The target is a DUF1653 domain-containing protein from Bacillus.

Target sequence: MRVKDLILNQFTKGKKYEITHYDEDNGFTKYKGAVEAIDSTSIFVIVYECDGEKDEGSTWIHWREIDAIEEIE

Starting antibody Fv, numbered sequentially along each chain: VH: EVQLVESGGGLVQPGRSLRLSCTASGFTKSIPRMSWVRQAPGKGLEWVAEIEDLTEDYHTEYAESVKGRFTISRDDSKSIVYLQMNSLRTEDTALYYCTRPDHTKDKRYYNYFYFMDVWGKGTTVTVSS VL: DIQMTQSPSSVSASVGDRVTITCRASQSVFSNLNWYQQKPGKAPKLLIYAASILASGVPSRFSGSGSGTDFTLTISSLQPEDFASYFCQQFFLYPYTFGGGTKVEME

Co-folded model of the target and the binder:
């Protein structure tokens, strides 16, 4: 079982999550969003909150940059 | 700075094999994810194959039109990506580009969107009798 | 596979004209849509990524808009160096398909 599969298998398309993202340059960021796609390395998230502030955006997040996952709704 | 140079194209008969090479330079570390895109004469662009780097266990993906016949591979010690093309057909006739997919980062808001910003000049493969 | 339908296939225009090219995806790609310029005998050059963000060094007369399934590339005032072919590409799901292209040529 590959670690990336363990992480990516936590997500279900269409569900909402709080995702703690870690990037060496920017540190920790917490997103709330709906996962709309999962590829072999990354999730695509429609973001509505970033670090507790209302936001509007979308982004791919690579499995190596996912530090914590919590399903919400 | 970053450069990609394709080689190995030529004229071959249907059913034969050919191996293309993409030599990368200008990367400070091992070469990243790499792709092949082809363009038939007078036609549009077609994505062909992709190979991830070691951190993704060299994961590969193929267009349905080439799956089972083409194999993408890499040699990180030489900074080369290969495309082994077996059972060639006339519809494989094209200019083959090596390209590097990349993504952006935003300091205020981390945006991670993919695109292909580095392309080689291509190498021509002609499959005919 | 996500099919990308690009129109028109060609357009004849003069320097100074506003040129609009459209791209439609067979299913939502959200903002995962790129535009490339290709001149004869040259490799494609990235113009726009994420539907609307200009790549580095691309003149501001180029703009992209749209999300979901319908996308537009606009050249606000055509310049001589803009006569070329233009391709959209979805980069959402494998295979990463391109539109059929639009050739912008001198009238």
């Amino acid at each position: 079982m590959r670690v990336k599969d363990l992480i990516l298998n936590q997500f279900t398309k269409g569900k909402k999550y709080e995702i703690t993202h870690y990037d060496e340059d920017n540190g920790f960021t917490k997103y709330k969003g709906a996962v709309e796609a999962i590829d072999s390395t990354s999730i695509f998230v429609i973001v509505y909150e970033c670090d507790g502030e209302k936001d509007e955006g979308s982004t791919w997040i690579h499995w190596r940059e996912i530090d914590a996952i919590e399903e919400i709704e | 700075e970053v450069q990609l140079v394709e080689s190995g194209g030529g004229l071959v008969q249907p059913g034969r094999s050919l191996r293309l090479s993409c030599t990368a330079s200008g990367f400070t570390k091992s070469i990243p994810r790499m792709s092949w895109v082809r363009q038939a004469p007078g036609k549009g662009l077609e994505w062909v194959a992709e190979i991830e780097d070691l951190t993704e266990d060299y994961h590969t993906e193929y267009a349905e039109s080439v799956k089972g016949r083409f194999t993408i591979s890499r040699d990180d010690s030489k900074s080369i990506v290969y495309l082994q093309m077996n059972s060639l057909r006339t519809e494989d006739t094209a200019l083959y580009y090596c390209t590097r997919p990349d993504h952006t980062k935003d300091k205020r808001y981390y945006n991670y969107f993919y695109f292909m910003d580095v392309w080689g000049k291509g190498t021509t493969v002609t499959v005919s009798s | 596979d996500i099919q990308m339908t690009q129109s028109p296939s060609s357009v004849s225009a003069s320097v100074g004209d506003r040129v609009t090219i459209t791209c439609r995806a067979s299913q939502s790609v959200f903002s995962n849509l790129n535009w490339y310029q290709q001149k004869p005998g040259k490799a494609p050059k990235l113009l726009i990524y994420a539907a609307s963000i200009l790549a580095s060094g691309v003149p501001s007369r180029f703009s992209g808009s749209g999300s979901g399934t319908d996308f537009t590339l606009t050249i606000s005032s055509l310049q001589p160096e803009d006569f070329a072919s233009y391709f959209c590409q979805q980069f959402f799901l494998y295979p990463y398909t391109f539109g059929g292209g639009t050739k912008v040529e001198m009238e």

All structures and changes in binding described here come from computation, not from experiment.

## Heavy-chain Tyr110

What happens on mutating heavy-chain Tyr110 to Pro in CDR-H3?

Prediction: The mutation is tolerated, with about the same computed affinity, and the starting design remains the parent. Tyr110 hydrogen-bonds to target Thr59 through its backbone. Proline keeps that bond and rests against target His21 and Tyr31, which may explain why the aromatic ring is dispensable here.

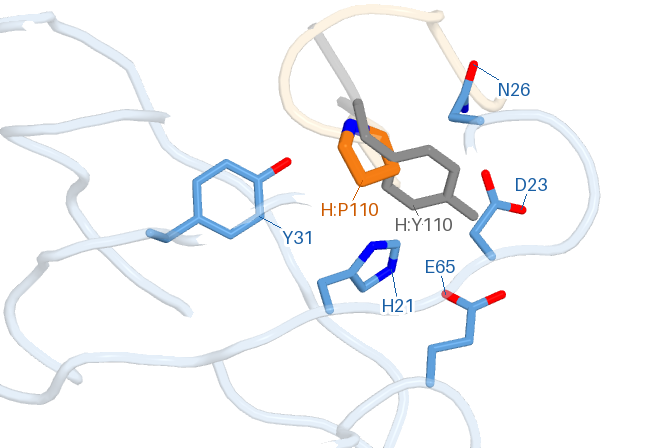
Heavy-chain Tyr110 to Pro near target His21 and Tyr31, with the old side chain gray, the new one orange and target residues blue. In every panel, a dashed line is a polar contact in that particular model; the description keeps to bonds found in a majority of the models.

## Heavy-chain Tyr114 and light-chain Phe30

How does heavy-chain Tyr114 to Ser fare alongside light-chain Phe30 to Met?

Prediction: Computed affinity falls sharply. In the parent, Tyr114 of CDR-H3 hydrogen-bonds to target Ser42 and lies against Trp60, while Phe30 of CDR-L1 covers target Glu36, Phe44 and Ile46. The mutant cannot be placed reliably on the target. Removing two rings from this largely hydrophobic patch is a likely cause, though their separate costs are unknown.

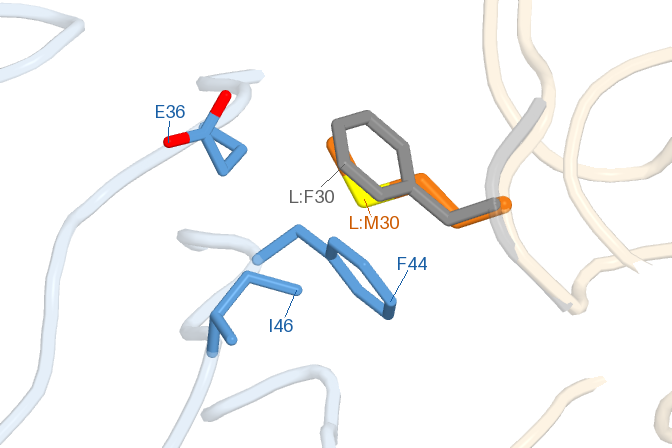
Light-chain Phe30 to Met, with target Glu36, Phe44 and Ile46.

## Heavy-chain Tyr112

What does heavy-chain Tyr112 to Asp do in CDR-H3?

Prediction: Computed affinity increases, and this mutant becomes the parent. Aspartate keeps the backbone hydrogen bonds to target Thr59 and Trp60, but gives up packing on Trp60 and sits near the like-charged Glu65. Meanwhile, heavy-chain Lys107 gains salt bridges to target Asp23 and Glu65, which plausibly outweigh those local costs.

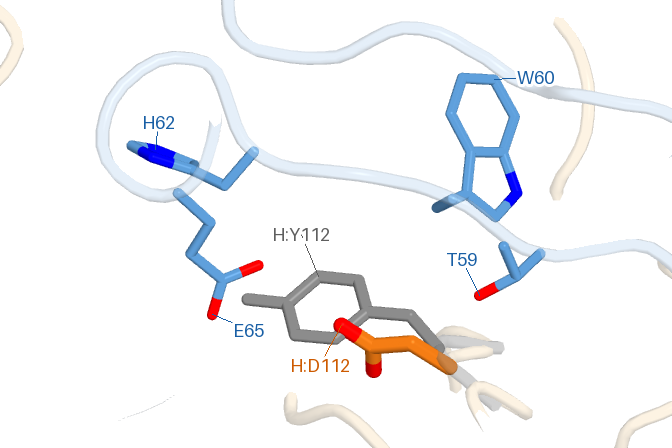
Heavy-chain Tyr112 to Asp, with target Thr59, Trp60 and Glu65.

## Light-chain Phe91

What follows from light-chain Phe91 to Thr in CDR-L3?

Prediction: The mutant scores below the parent. Both side chains only graze target Trp60, so direct contacts do not explain the result. The phenyl ring may help support the neighboring loops.

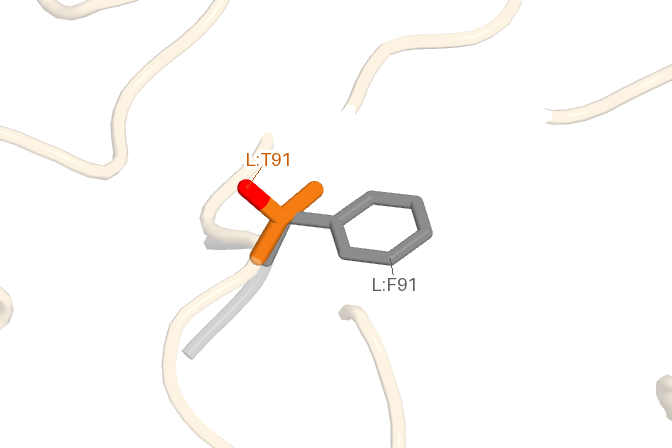
Light-chain Phe91 to Thr, with no target residue near enough to show.

## Heavy-chain Lys107 and Arg108

How does CDR-H3 respond to heavy-chain Lys107 to Pro plus Arg108 to Lys?

Prediction: The pair is computed to be unfavorable. Proline loses the salt bridges from Lys107 to target Asp23 and Glu65, and its backbone hydrogen bond to Asn26. Position 108 trades a glancing contact with target Asn26 for a salt bridge to Asp55, and heavy-chain Lys105 takes over Asp23 and Glu65. These replacements apparently fall short.

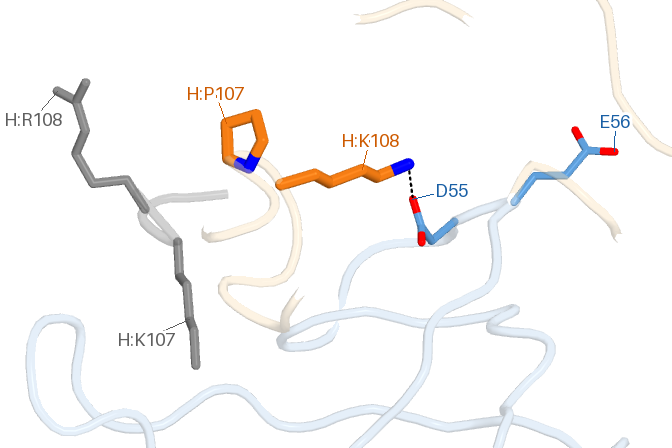
Heavy-chain Lys107 to Pro and Arg108 to Lys near target Asp55 and Glu56, with the parent overlaid on the new pose.

## Heavy-chain Asp112 and Phe113

What if heavy-chain Asp112 to Trp is combined with Phe113 to Gln?

Prediction: Modelled affinity decreases. Tryptophan lies against target Trp60, His62 and Glu65 and hydrogen-bonds to Glu65, but the backbone bonds to Thr59 and Trp60 disappear, as do the heavy-chain Lys107 bridges to Asp23 and Glu65. Glutamine replaces the packing of Phe113 on target Phe44, Ser58 and Thr59 with a hydrogen bond to the Ser58 backbone. Either mutation could be responsible.

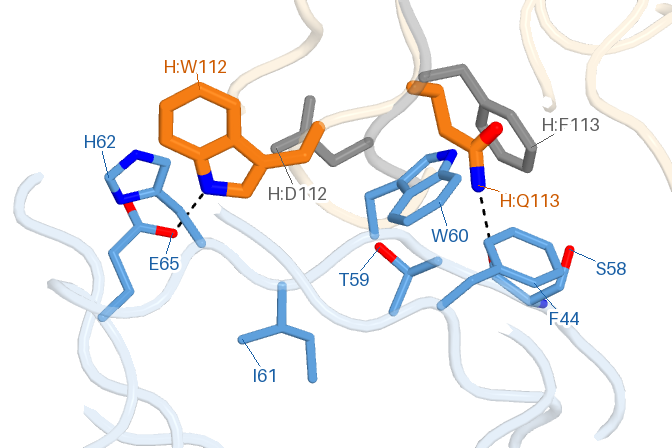
Heavy-chain Asp112 to Trp and Phe113 to Gln, with target Phe44, Ser58, Trp60, His62 and Glu65.

## Heavy-chain Tyr110 and Asp112

Where does heavy-chain Tyr110 to His, together with Asp112 to Tyr, leave the design?

Prediction: It scores below the parent. Histidine still meets target Tyr31 and Cys50, but lacks the hydrogen bond that Tyr110 makes to Asp55 in this parent. Tyr112 regains packing on target Trp60, while heavy-chain Lys107 loses its bridges to Asp23 and Glu65. This looks like a reversal of the earlier gain, although histidine may contribute.

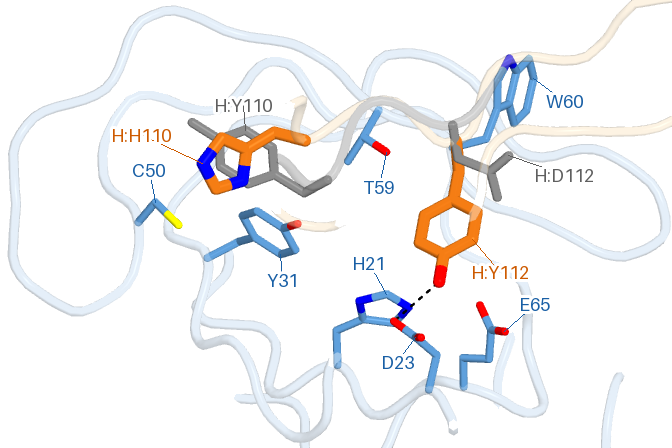
Heavy-chain Tyr110 to His and Asp112 to Tyr, with target Tyr31, Cys50, Trp60 and Glu65.

## Heavy-chain Glu52 and Arg108

What comes of two charge reversals, heavy-chain Glu52 to Lys in CDR-H2 and Arg108 to Asp in CDR-H3?

Prediction: Together they are predicted to be severely damaging. Position 52 only brushes target Thr41 before and after, and position 108 loses a faint contact with Asn26. The harm may be indirect: heavy-chain Glu56 loses its hydrogen bonds to target His62 and Trp63, and heavy-chain Asp57 no longer rests on target Arg2.

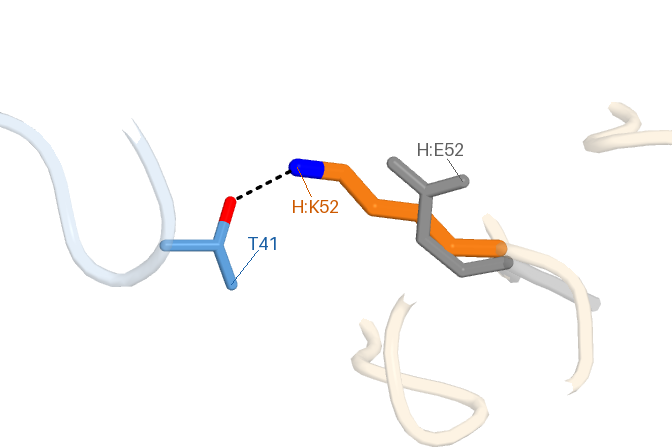
Heavy-chain Glu52 to Lys near target Thr41, with the parent overlaid on the new pose.

## Heavy-chain Asp112

How does heavy-chain Asp112 to Arg compare with the parent?

Prediction: Computed affinity is essentially unchanged, and Asp112 stays. Arginine keeps the backbone bonds to target Thr59 and Trp60, lies along Trp60 and His62, and forms a salt bridge with Glu65. However, heavy-chain Lys107 loses its bridges to target Asp23 and Glu65, so the gains and losses seem to cancel.

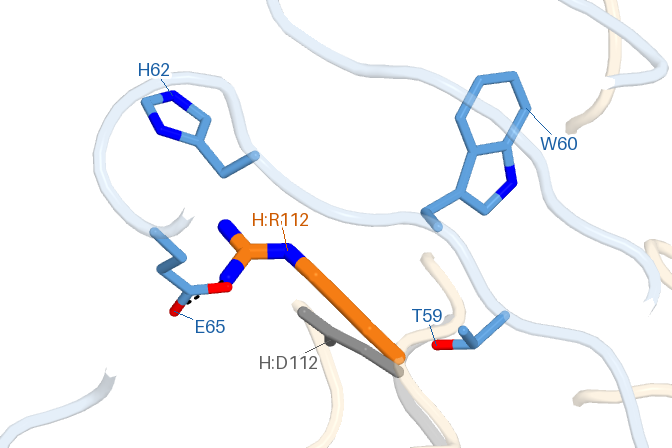
Heavy-chain Asp112 to Arg, with target Thr59, Trp60, His62 and Glu65.

## Heavy-chain Lys107

What is the effect of heavy-chain Lys107 to Glu?

Prediction: Expected affinity falls. Lysine pairs with target Asp23 and Glu65, whereas glutamate shares their charge and finds no lasting partner. Heavy-chain Lys105 again steps in without rescuing the mutant, suggesting that these acids are better reached from position 107.

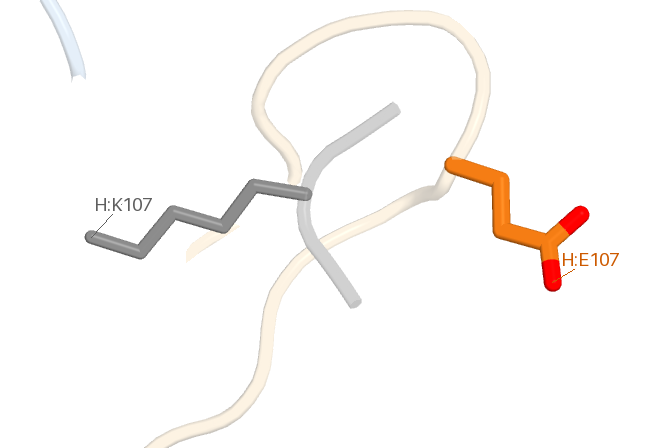
Heavy-chain Lys107 to Glu, with the parent overlaid on the new pose and no target residue near enough to show.

## Heavy-chain Glu56

What does heavy-chain Glu56 to Tyr change in CDR-H2?

Prediction: The mutant scores level with the parent and is not kept. Glutamate pairs with target Lys4, touches Thr41 and hydrogen-bonds to His62 and Trp63. Tyrosine instead meets His62 and Glu65, hydrogen-bonding to the latter, and the binder shifts. Heavy-chain Asp57 switches from target Arg2 to Arg64, heavy-chain His59 gains a hydrogen bond to target Ser40, and heavy-chain Lys107 releases target Asp23. The exchange appears roughly even.

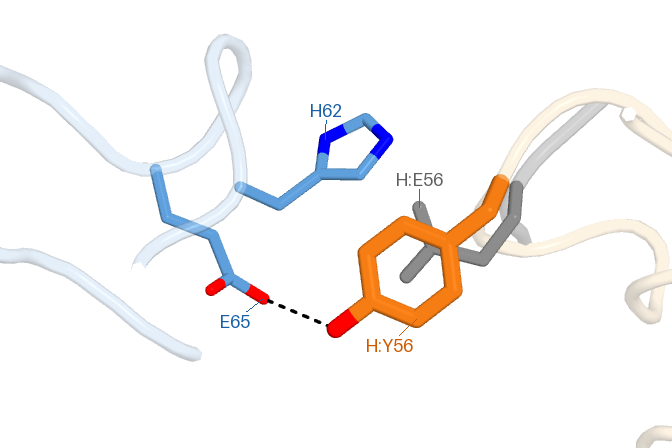
Heavy-chain Glu56 to Tyr near target His62 and Glu65, with the parent overlaid on the new pose.

## Light-chain Phe92

How does light-chain Phe92 to Ile fare in CDR-L3?

Prediction: It is computed to be highly unfavorable. Phe92 nestles against target Ala37, Phe44 and Trp60, and with isoleucine no dependable binding arrangement emerges. Hydrophobicity alone seems insufficient, perhaps because a branched side chain cannot meet these aromatic residues as a flat ring does.

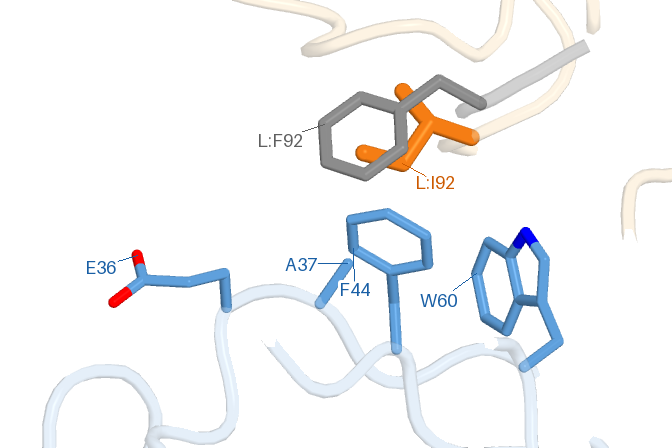
Light-chain Phe92 to Ile, with target Ala37, Phe44 and Trp60.

## Light-chain Ser31

What happens with light-chain Ser31 to Pro in CDR-L1?

Prediction: Modelled affinity decreases steeply. Serine only skims target Ser58, which cannot explain why the mutant's position on the target becomes uncertain. Proline restricts the backbone and may disturb the flanking light-chain Phe30 and Asn32, both of which contact target Phe44.

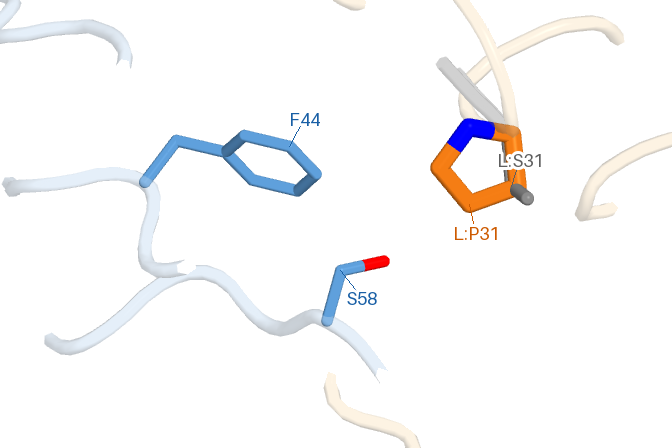
Light-chain Ser31 to Pro, with target Phe44 and Ser58.

## Heavy-chain Tyr110 and light-chain Leu93

What results from heavy-chain Tyr110 to Asp with light-chain Leu93 to Ala?

Prediction: This mutant scores far below the parent. Tyr110 lies against target Tyr31 and Cys50 and hydrogen-bonds to Asp55, whereas aspartate makes only marginal contacts. Heavy-chain Lys107 also loses target Asp23. An added negative charge may suit this acidic region poorly. Position 93 in CDR-L3 has no stable target contact in either form, but an indirect effect remains possible.

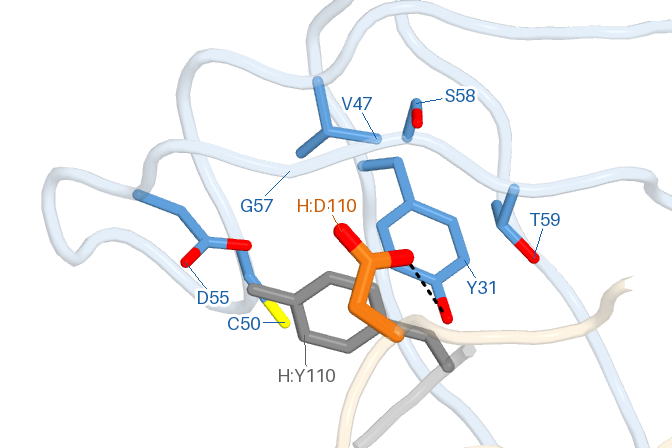
Heavy-chain Tyr110 to Asp, with target Tyr31, Cys50, Asp55, Ser58 and Thr59.

## Heavy-chain Tyr109 and Asn111

What if heavy-chain Tyr109 to Lys accompanies Asn111 to Tyr in CDR-H3?

Prediction: Computed affinity rises sharply, and this mutant becomes the parent. Asn111 hardly reaches target Ser58 and Thr59, but tyrosine fits against Tyr31, Asp55, Gly57, Ser58 and Thr59 and hydrogen-bonds to Asp55. A large ring with a polar tip plausibly suits this partly polar surface. Position 109 holds no persistent contact before or after, yet lysine could complement the target's negative charge, so neither mutation can be credited alone.

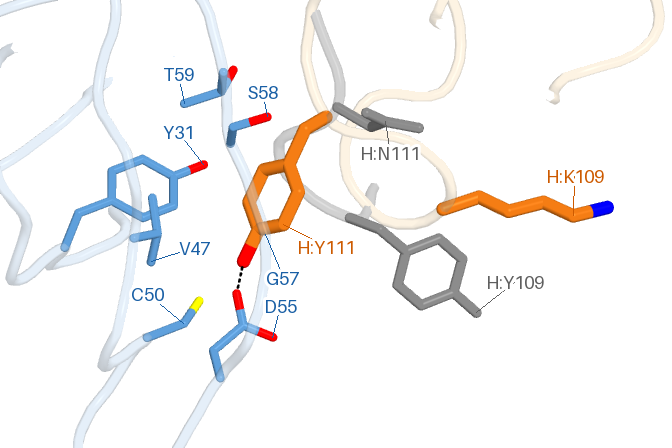
Heavy-chain Asn111 to Tyr and Tyr109 to Lys, with target Tyr31, Asp55, Gly57, Ser58 and Thr59.

## Heavy-chain His103 and Tyr110

How does this parent take heavy-chain His103 to Tyr plus Tyr110 to Pro, both in CDR-H3?

Prediction: The combination is predicted to be very damaging. Neither original residue steadily engages the target in this parent. Tyr103 adds a hydrogen bond to target Glu65, while Pro110 meets Asn26 and Thr29 and bonds through its backbone to Tyr31. However, heavy-chain Lys107 loses its bridge to target Glu65 and heavy-chain Tyr111 leaves target Ser58, losses that may outweigh the additions.

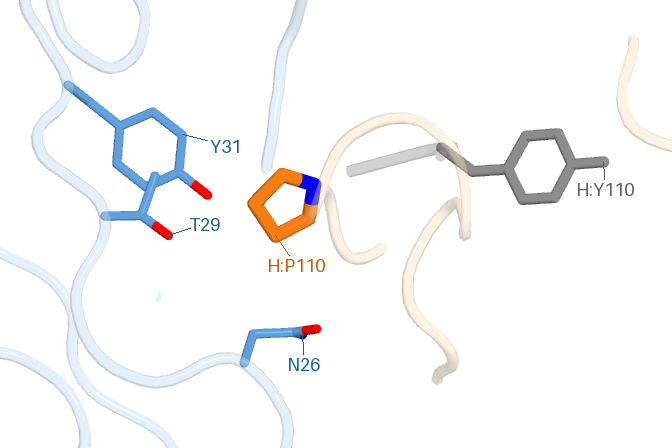
Heavy-chain Tyr110 to Pro near target Asn26, Thr29 and Tyr31, with the parent overlaid on the new pose.

## Heavy-chain Tyr110 alone

And what does heavy-chain Tyr110 to Pro do by itself in this parent?

Prediction: Expected affinity decreases, though less than with Tyr103 present. Proline gains a backbone hydrogen bond to target Tyr31, but heavy-chain Lys107 and Tyr111 again lose target Glu65 and Ser58, respectively. The starting design lacks those contacts and tolerates the same mutation, so proline's rigidity may matter only once the loop has them to lose.

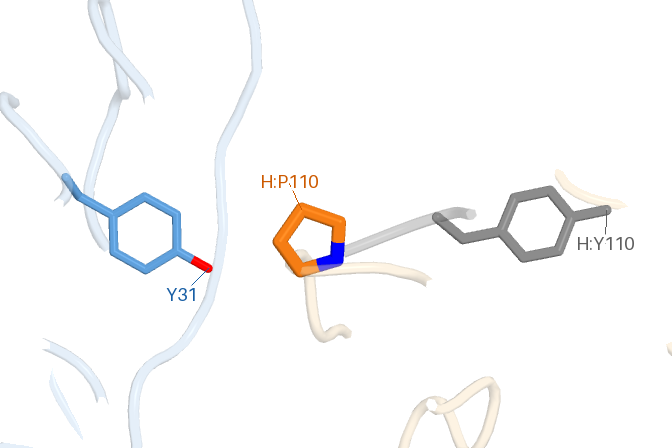
Heavy-chain Tyr110 to Pro near target Tyr31, with the parent overlaid on the new pose.

## Heavy-chain Glu56 again

What follows from shortening heavy-chain Glu56 to Asp?

Prediction: Computed affinity holds about steady, and Glu56 stays. Aspartate keeps the contact with target Thr41 and the hydrogen bonds to His62 and Trp63, while the salt bridge to Lys4 gives way to a backbone hydrogen bond. Heavy-chain Asp57 now pairs with target Lys4, which probably compensates.

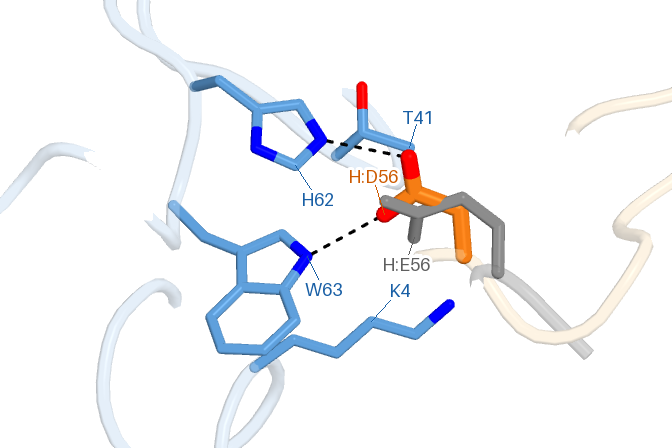
Heavy-chain Glu56 to Asp, with target Lys4, Thr41, His62 and Trp63.

## What the predictions favor

The best design carries heavy-chain Tyr109 to Lys, Asn111 to Tyr and Tyr112 to Asp. Its predicted affinity is far above that of the starting design, and its interface is modelled with confidence.

Final sequences: VH: EVQLVESGGGLVQPGRSLRLSCTASGFTKSIPRMSWVRQAPGKGLEWVAEIEDLTEDYHTEYAESVKGRFTISRDDSKSIVYLQMNSLRTEDTALYYCTRPDHTKDKRKYYDFYFMDVWGKGTTVTVSS VL: DIQMTQSPSSVSASVGDRVTITCRASQSVFSNLNWYQQKPGKAPKLLIYAASILASGVPSRFSGSGSGTDFTLTISSLQPEDFASYFCQQFFLYPYTFGGGTKVEME

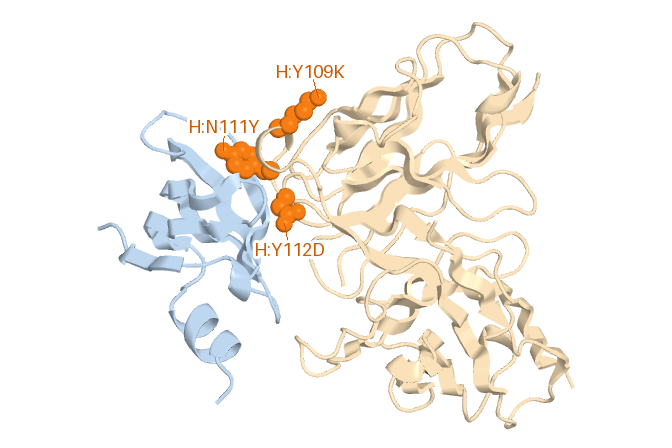
The final complex, with the target pale blue, the binder pale orange and the mutated side chains as orange spheres.

The predictions favor aromatic cover over target Phe44 and Trp60, supplied by light-chain Phe30 and Phe92 and heavy-chain Phe113 and Tyr114, with a hydrogen bond from light-chain Asn32. The evidence is clearest for Phe92, the only one of these mutated alone.

In heavy-chain CDR-H3, they favor Lys107 facing target Asp23 and Glu65, and Tyr111 against target Tyr31 and Asp55, accompanied by Lys109. Position 112 does best with Asp or Arg, both of which preserve its backbone bonds to target Thr59 and Trp60. Heavy-chain CDR-H2 offers acids to target Arg2 and Lys4, although position 56 accepts Tyr as well as Glu or Asp.

They disfavor an acid at heavy-chain 107, the paired charge reversals at heavy-chain 52 and 108, and proline at light-chain 31 or, in the final loop, heavy-chain 110. Residues with little target contact, such as light-chain Phe91, can still be costly to replace, and each new contact is best weighed against those it displaces.